Biochemist: The target is a bacterial RHS repeat-associated core domain-containing protein, or possibly one domain of it: MYYNRFRYYSPDMGMYISSDPIGLAGNNPTLYGYVQDINTWLDWFGLKCAKVSKKGPDIPDYHKKNFTDGIVTMRQVNGDEIFYKYHGKSNRLGREYNYVTNKKYTSEKVLREELAILEEWGVEIESVTTFKPQAGTWIGEGTAARQVSSDGAEVLSGGGYQGIINVKNLPKSTIIQTIKVNF

The starting design is a 69-residue minibinder: SIEIIKIIIRIKEMGLPNIPLEELLEILEEGFEPVKEFLEREKENAGDPEKRRLIRELEKLVARADPPW

The predicted pose of the binder on its target:
Amino acid sequence: MYYNRFRYYSPDMGMYISSDPIGLAGNNPTLYGYVQDINTWLDWFGLKCAKVSKKGPDIPDYHKKNFTDGIVTMRQVNGDEIFYKYHGKSNRLGREYNYVTNKKYTSEKVLREELAILEEWGVEIESVTTFKPQAGTWIGEGTAARQVSSDGAEVLSGGGYQGIINVKNLPKSTIIQTIKVNF
Amino acid sequence: SIEIIKIIIRIKEMGLPNIPLEELLEILEEGFEPVKEFLEREKENAGDPEKRRLIRELEKLVARADPPW
């Protein structure tokens, strides 16, 4: 079996069915040479031709599940809005999607409860980065969904304001400061 | 990283795609989005209790490697 993730790409369904998105030939035969289960390959590479509309980017489902009832409301900021990202040594701002809140926290316990940040995720809360996105920047917002740890021992109610910002390629001026948390 | 290695081991235990180890490592080092999308789809279709357990275990590893916050 010689077909790879491009063999099943379809313009009607994205990049997987018979179209070669690079060459548009529909039969780029082998990046891997060993594909035994083509449906699994399609799932694994999940190449998408996402349509970005003027109504905002689509938020992947694996992000929506972190919002209450899977509800994420897309809107554009007015340019005067301030958001905060709590993070450890790595601020992880290089990710396409960054989780933020609009509330300052003075207690790590309250922060973790309201934002439903499980201890088992291994997130250290050491610093807070302040964002001031320019007017027109898209934000997805809602409240943090309830989270339950894998062993059931930690249950965090969520309910705090949570936003998700696609910061890939945002101007560096979007980041105002990073300081250590004061808990 | 340790988290990527644990994810690879779990994927191989699930009997999922026959991807060369070097390529799977390269994919995961570039990002976790494909495996997160795959897990969401598999959760919708998993009728087998053992497969559901393996999916949950893989989700835990991925969440530790690339948590929301």

How does it sit?

Structural biologist: Its tail lies against the target, with Pro67 on Arg92, Trp121 and Val123, and Pro68 on Asn66, Tyr99 and Trp121. The binder's Trp69 nestles among the target's Lys85, Tyr99, Val100, Thr101, Leu115 and Ile117, and hydrogen-bonds to Gln162. Elsewhere, binder helix 3 runs past the target's Tyr62 and Lys65, and several hydrophobic side chains meet its Trp41, Trp44 and Phe45. All the structures and outcomes here are computed, not measured.

Biochemist: Would Glu59Gln + Asp66Asn in the binder be expected to raise or lower binding?

Structural biologist: It's predicted to lower it. Glu59, in helix 4, gives up its salt bridge to the target's Lys65, and the glutamine only grazes Ser150. In the tail, Asp66 pairs with the target's Arg92 and Arg95, whereas neutral asparagine just hydrogen-bonds to Arg95. Weaker attraction to those arginines may matter, but the pose also shifts and neither swap is isolated. The start remains our working design.

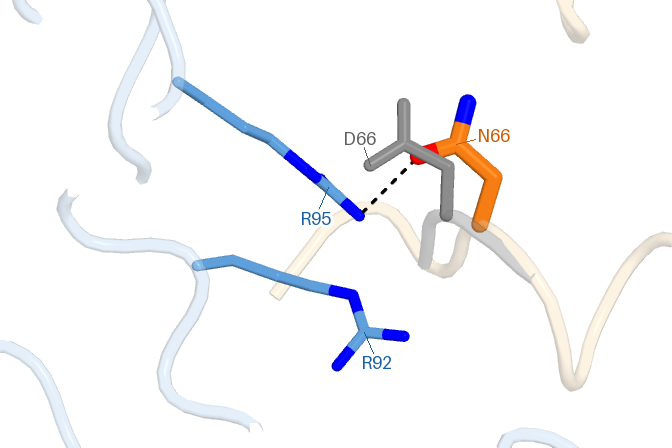
Asp66Asn beside the target's Arg92 and Arg95, with the old side chain gray, the new one orange and target residues blue. In every panel, a dashed line is a polar contact in that particular model; the text follows the consensus of the predictions, so the two can differ.

Biochemist: How does Arg41Met + Lys43Arg affect predicted affinity?

Structural biologist: Predicted affinity decreases. Both sit in helix 3. Arg41 hydrogen-bonds to the backbone of the target's Asp43, which methionine's side chain cannot do. Arginine at binder position 43 still puts a positive charge near the target's Lys65. The pair seems to remove an attraction without relieving a repulsion, and the binder shifts.

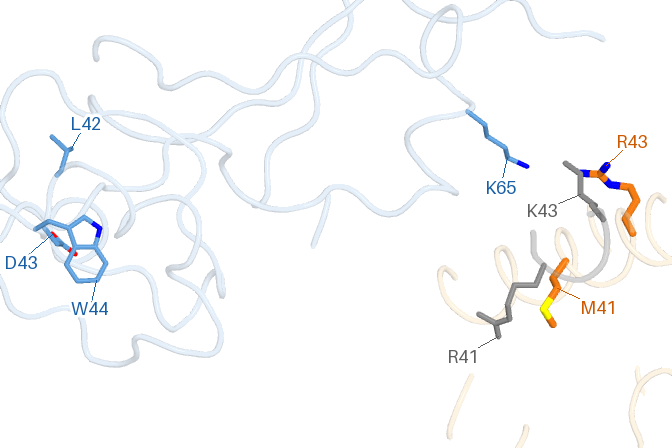
Arg41Met + Lys43Arg with the target's Leu42, Asp43, Trp44 and Lys65.

Biochemist: Is Glu33Trp + Pro68Trp an improvement or a regression?

Structural biologist: A large predicted regression. Glu33, in helix 3, rests on the target's Tyr62, and Pro68 fits against its Asn66, Tyr99 and Trp121. The mutant cannot be placed reliably, so its contacts are unknown. Tryptophan may be too bulky for the proline's spot, though either swap could be responsible.

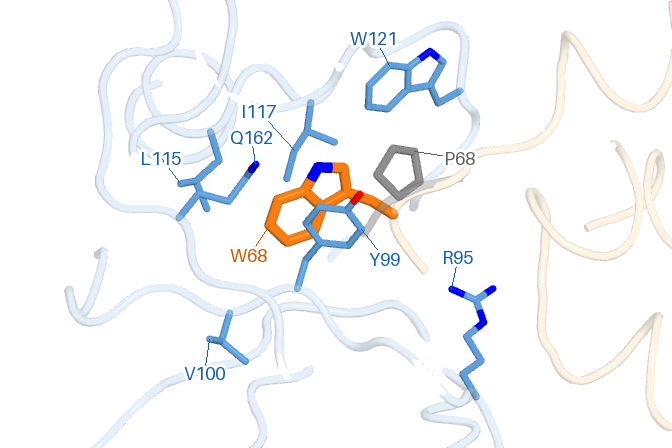
Pro68Trp with target residues including Tyr99, Ile117 and Trp121.

Biochemist: What's the verdict on Ile7Leu?

Structural biologist: Unfavorable, with weaker binding predicted. Neither side chain has a steady target contact from helix 1. Yet the pose shifts, and the binder's Ile27, Phe38 and Arg41 lose the target's Phe45, Trp44 and Asp43, respectively. Moving the side chain's branch point may alter the binder's own packing.

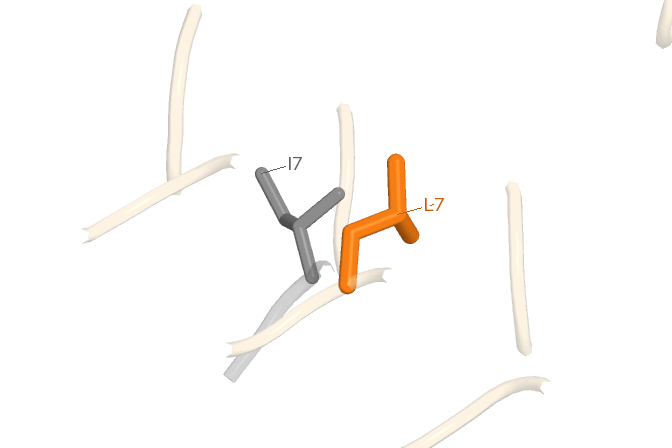
Ile7Leu, with no target residue close enough to draw.

Biochemist: Would predicted binding suffer with Glu33Phe + Phe38Ile?

Structural biologist: Yes, it's expected to. In helix 3, Phe33 packs on the target's Tyr62 as the glutamate does, but Ile38 lacks the phenylalanine's contact with the target's Trp44. Losing that aromatic pairing could contribute, although the pose moves and other contacts go too.

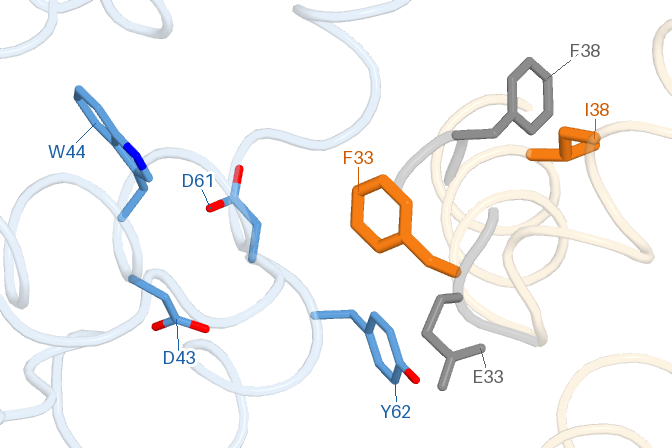
Glu33Phe + Phe38Ile with the target's Asp43, Trp44, Asp61 and Tyr62.

Biochemist: Would Lys60Thr + Trp69Tyr hurt how the binder sticks?

Structural biologist: Yes, it's predicted to hurt badly, and no dependable pose emerges. Lys60 leans on the target's Ser150 from helix 4, while Trp69 occupies the pocket by its Tyr99, Leu115 and Ile117. Tyrosine might underfill that pocket and miss Gln162, but threonine also suits helices poorly, so the blame stays undivided.

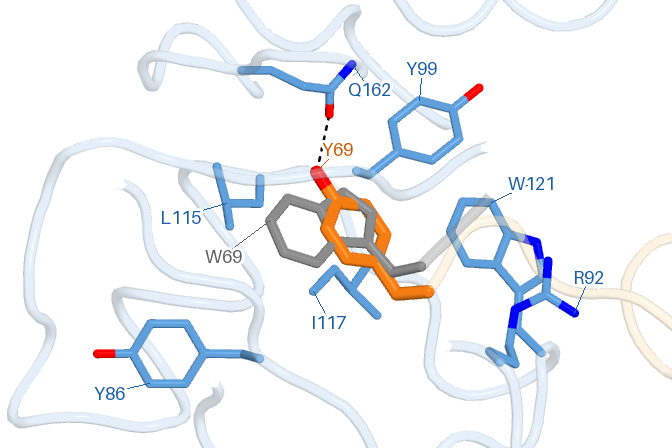
Trp69Tyr with target residues including Tyr99, Leu115, Ile117 and Gln162.

Biochemist: Would Arg56Ile + Glu59Gln be expected to raise or lower binding?

Structural biologist: Raise it, the predictions say. Arg56 has no steady partner, but isoleucine at this helix 4 position packs on the target's Ser150 and Asp151. Gln59 trades the Lys65 salt bridge for packing on Ser150. The pose shifts, so binder Glu37 now pairs with target Lys65, Lys43 hydrogen-bonds to the Ser150 backbone, and Lys60 reaches Asp151. Some contacts with the target's Phe45 and Tyr62 are lost.

Helix 4 seems to fit this target loop better. Glu59Gln also appears in the mutant with Asp66Asn, which is predicted to be weaker, so its effect may depend on its company. The Arg56Ile + Glu59Gln mutant becomes the working design.

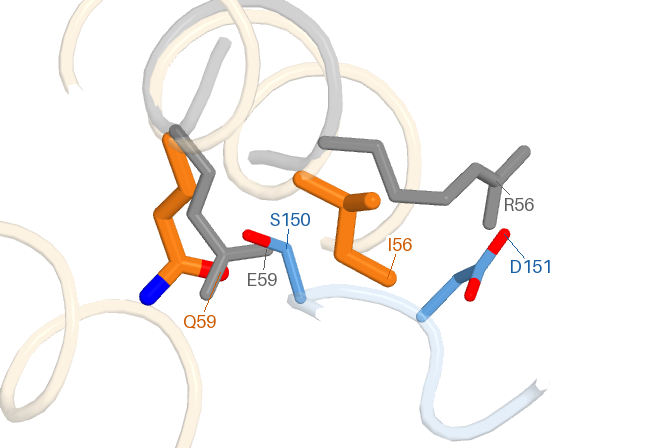
Arg56Ile + Glu59Gln beside the target's Ser150 and Asp151, with the old binder laid onto the new pose.

Biochemist: What is Arg64Pro expected to do to affinity?

Structural biologist: Computed affinity falls sharply. In the working design, Arg64 lies against the target's Trp121, and the mutant has no trustworthy placement. Proline lacks both arginine's reach and the backbone NH a helix needs, so it probably distorts helix 4 just before the tail.

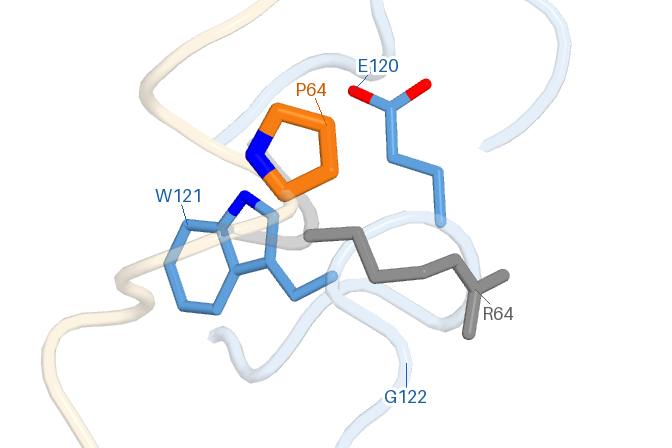
Arg64Pro with the target's Glu120, Trp121 and Gly122.

Biochemist: Is Glu13Gly + Val35Ala a step forward or back?

Structural biologist: A predicted step forward, and both swaps join the working design. These positions, in helices 1 and 3, make no steady target contact before or after. The binder's Ala63 even loses its packing on the target's Glu120, so the contacts don't explain the gain.

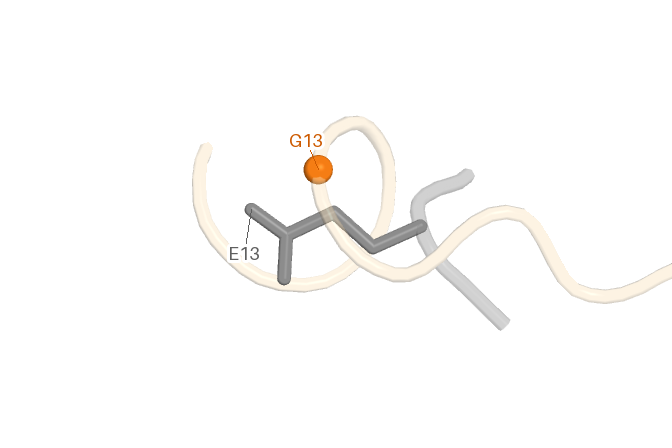
Glu13Gly, with the old binder laid onto the new pose and no target residue close enough to draw.

Biochemist: And the verdict on Leu54Glu?

Structural biologist: Favorable, with stronger binding predicted, so it's carried forward. Neither residue engages the target from this spot in helix 4. Glutamate might pair with the binder's own basic residues and steady the helix, but that's conjecture.

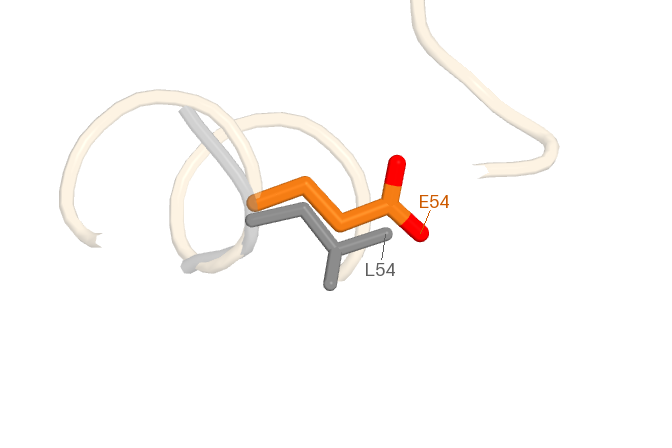
Leu54Glu, with no target residue near enough to show.

Biochemist: If Ile4Arg + Asn18Tyr were made, would binding be expected to suffer?

Structural biologist: Yes, in the model it would. Position 4 is in helix 1 and position 18 in the following loop. Neither holds a target contact in either version, so the interface offers no explanation.

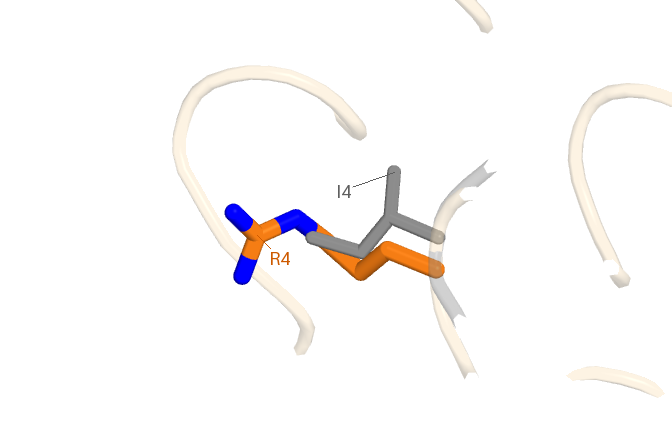
Ile4Arg, with no target residue in drawing range.

Biochemist: Would Ile9Lys + Glu23Arg hurt its hold on the target?

Structural biologist: No, the predictions show no real effect. These positions in helices 1 and 2 have no steady target partners, and the added positive charges find none either. The working design stays as it is.

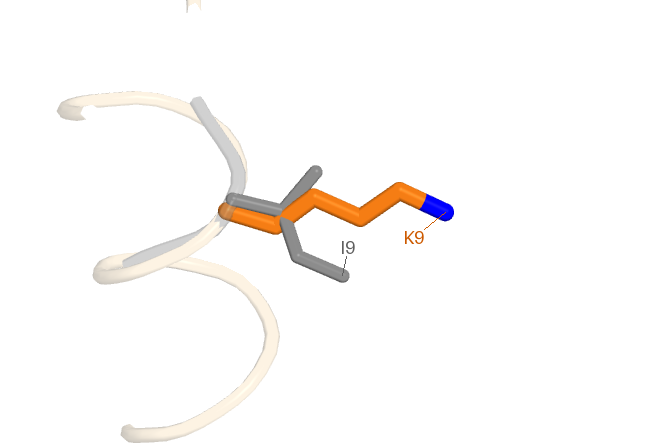
Ile9Lys, with no target residue close enough to show.

Biochemist: Is Asp66Asn on its own predicted to raise or lower binding?

Structural biologist: It's expected to lower it, and by a lot. The tail's salt bridge to the target's Arg95 becomes a neutral hydrogen bond, and binder Lys60 stops packing on target Asp151. Asparagine is nearly aspartate's shape, so this single swap points to the charge itself. That fits the earlier mutant containing it.

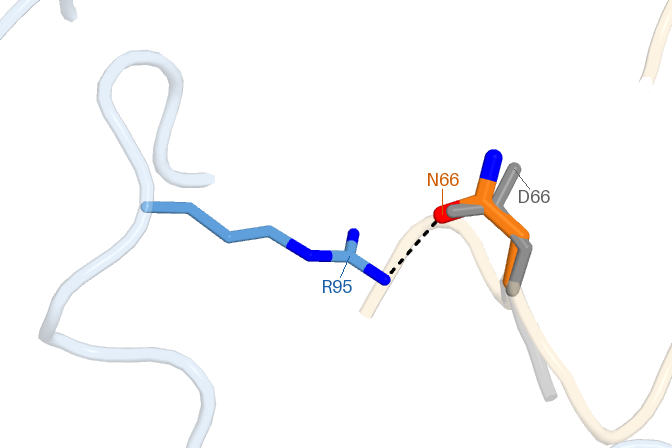
Asp66Asn beside the target's Arg95.

Biochemist: What's the effect of Lys60Pro on computed affinity?

Structural biologist: A steep predicted drop. Lys60 both packs on the target's Asp151 and forms a salt bridge with it. Proline touches the target's Glu120 and Ser150 instead, but offers no charge and probably strains helix 4. Either could account for the loss.

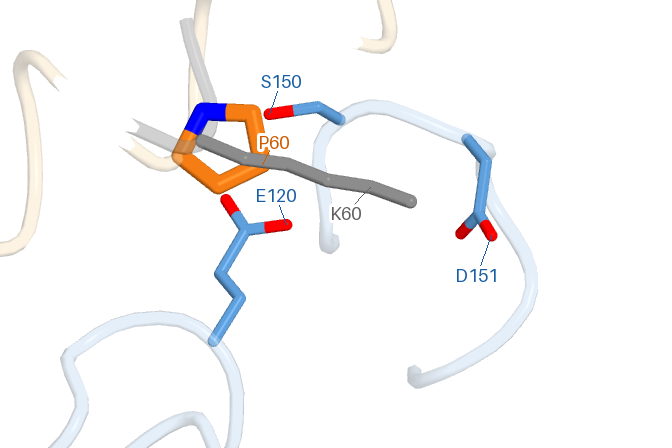
Lys60Pro with the target's Glu120, Ser150 and Asp151.

Biochemist: Is Ile5Met an improvement or a regression?

Structural biologist: Neither; it's predicted to perform on par and isn't kept. This helix 1 position stays hydrophobic and without a target partner. A salt bridge appears between binder Glu33 and target Lys65, but brings no evident benefit.

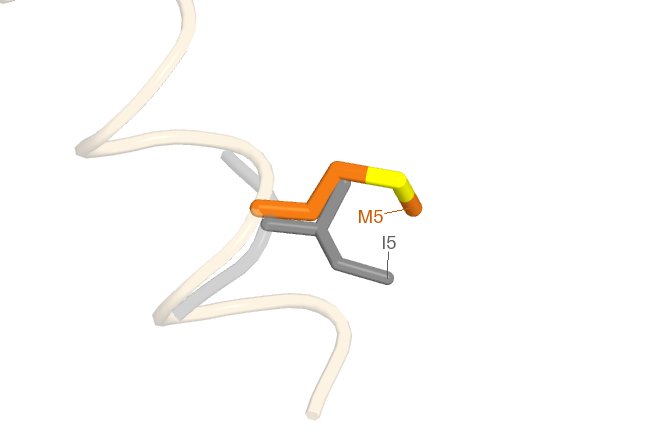
Ile5Met, with no target residue near enough to draw.

Biochemist: What's the verdict on Lys60Arg + Pro68Ser?

Structural biologist: Very unfavorable for predicted binding, with no reliable pose. Arginine keeps the charge that pairs with the target's Asp151, though its shape differs. Serine gives up the rigid ring lying against the target's Tyr99 and Trp121. I suspect a loosened tail, but the swaps can't be separated.

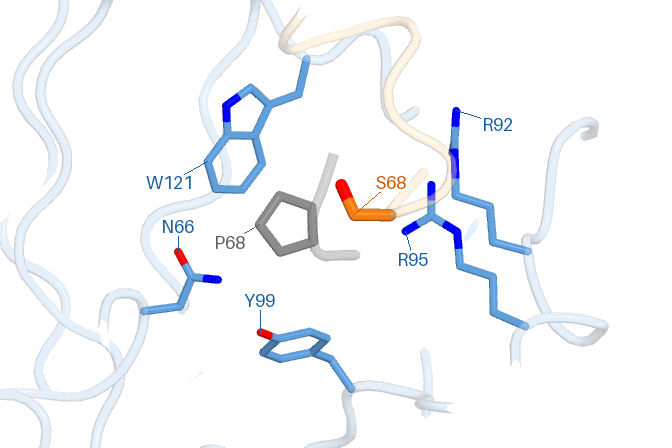
Pro68Ser laid onto the earlier design's pose, with the target's Asn66, Arg92, Arg95, Tyr99 and Trp121.

Biochemist: Would modelled binding suffer with Ala65Tyr + Pro67Glu?

Structural biologist: Yes, severely, according to the model, which can't settle on a placement. Ala65, closing helix 4, just brushes the target's Arg95. Pro67 packs on its Arg92, Trp121 and Val123, with a backbone hydrogen bond to Arg95. Tyrosine could crowd the site, and glutamate, despite the nearby arginines, may be too flexible and polar to replace proline.

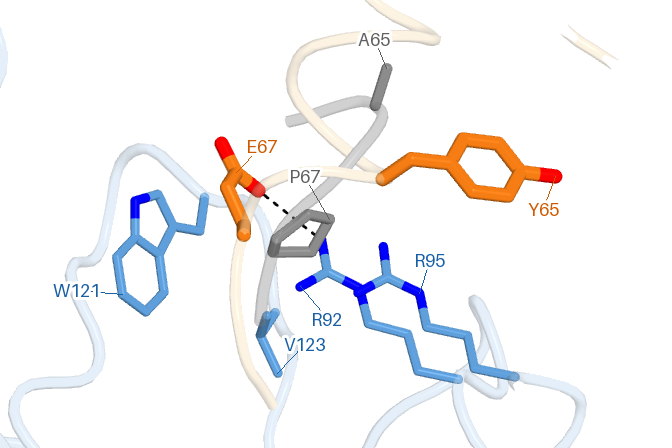
Ala65Tyr + Pro67Glu with the target's Arg92, Arg95, Trp121 and Val123.

Biochemist: Would Glu37Asn hurt how it sticks?

Structural biologist: Yes, it's predicted to hurt a great deal. Glu37 reaches from helix 3 to form a salt bridge with the target's Lys65, which the shorter, neutral asparagine hardly reaches. Charge and length may both matter here.

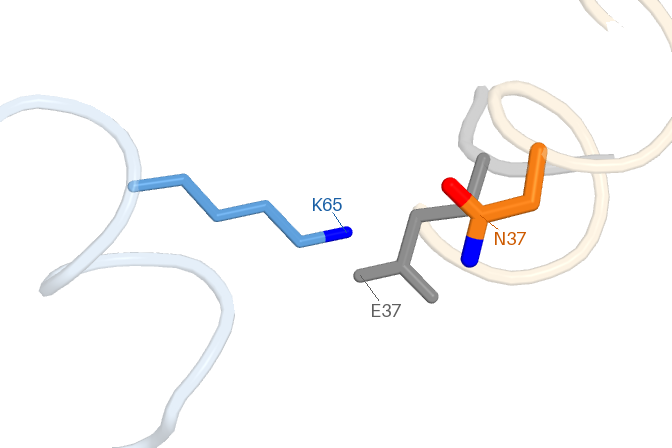
Glu37Asn beside the target's Lys65, with the old binder laid onto the new pose.

Biochemist: Which design comes out best overall?

Structural biologist: The one carrying Glu13Gly + Val35Ala + Leu54Glu + Arg56Ile + Glu59Gln. It's predicted to bind far better than the start, with a confidently modelled interface: SIEIIKIIIRIKGMGLPNIPLEELLEILEEGFEPAKEFLEREKENAGDPEKRREIIELQKLVARADPPW

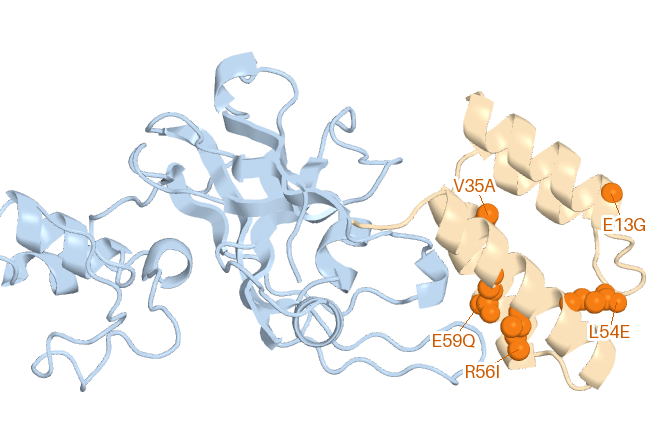
The final complex, with the target pale blue, the binder pale orange and side chains that differ from the start as orange spheres.

Biochemist: So what does this target want from a binder?

Structural biologist: The predictions favor a tail with rigid Pro67 and Pro68 against the target's Trp121, and a large aromatic, Trp69, in the pocket by its Tyr99, Leu115 and Ile117. Those positions change only in double mutants, so their individual importance is inferred.

They also favor matched charges, with binder Glu37 facing target Lys65, Asp66 facing Arg95, and Lys60 facing Asp151. Along helix 4, the uncharged pair Ile56 and Gln59 suits the target's Ser150 loop, and Arg64 supplies a long side chain against Trp121. The starting contacts around the target's Trp44 are absent from the final interface.

The changes to avoid are neutralizing Glu37 or Asp66, putting proline at position 60 or 64, and replacing the tail's prolines or tryptophan. Positions off the interface need care too, since swaps there move predicted binding in both directions.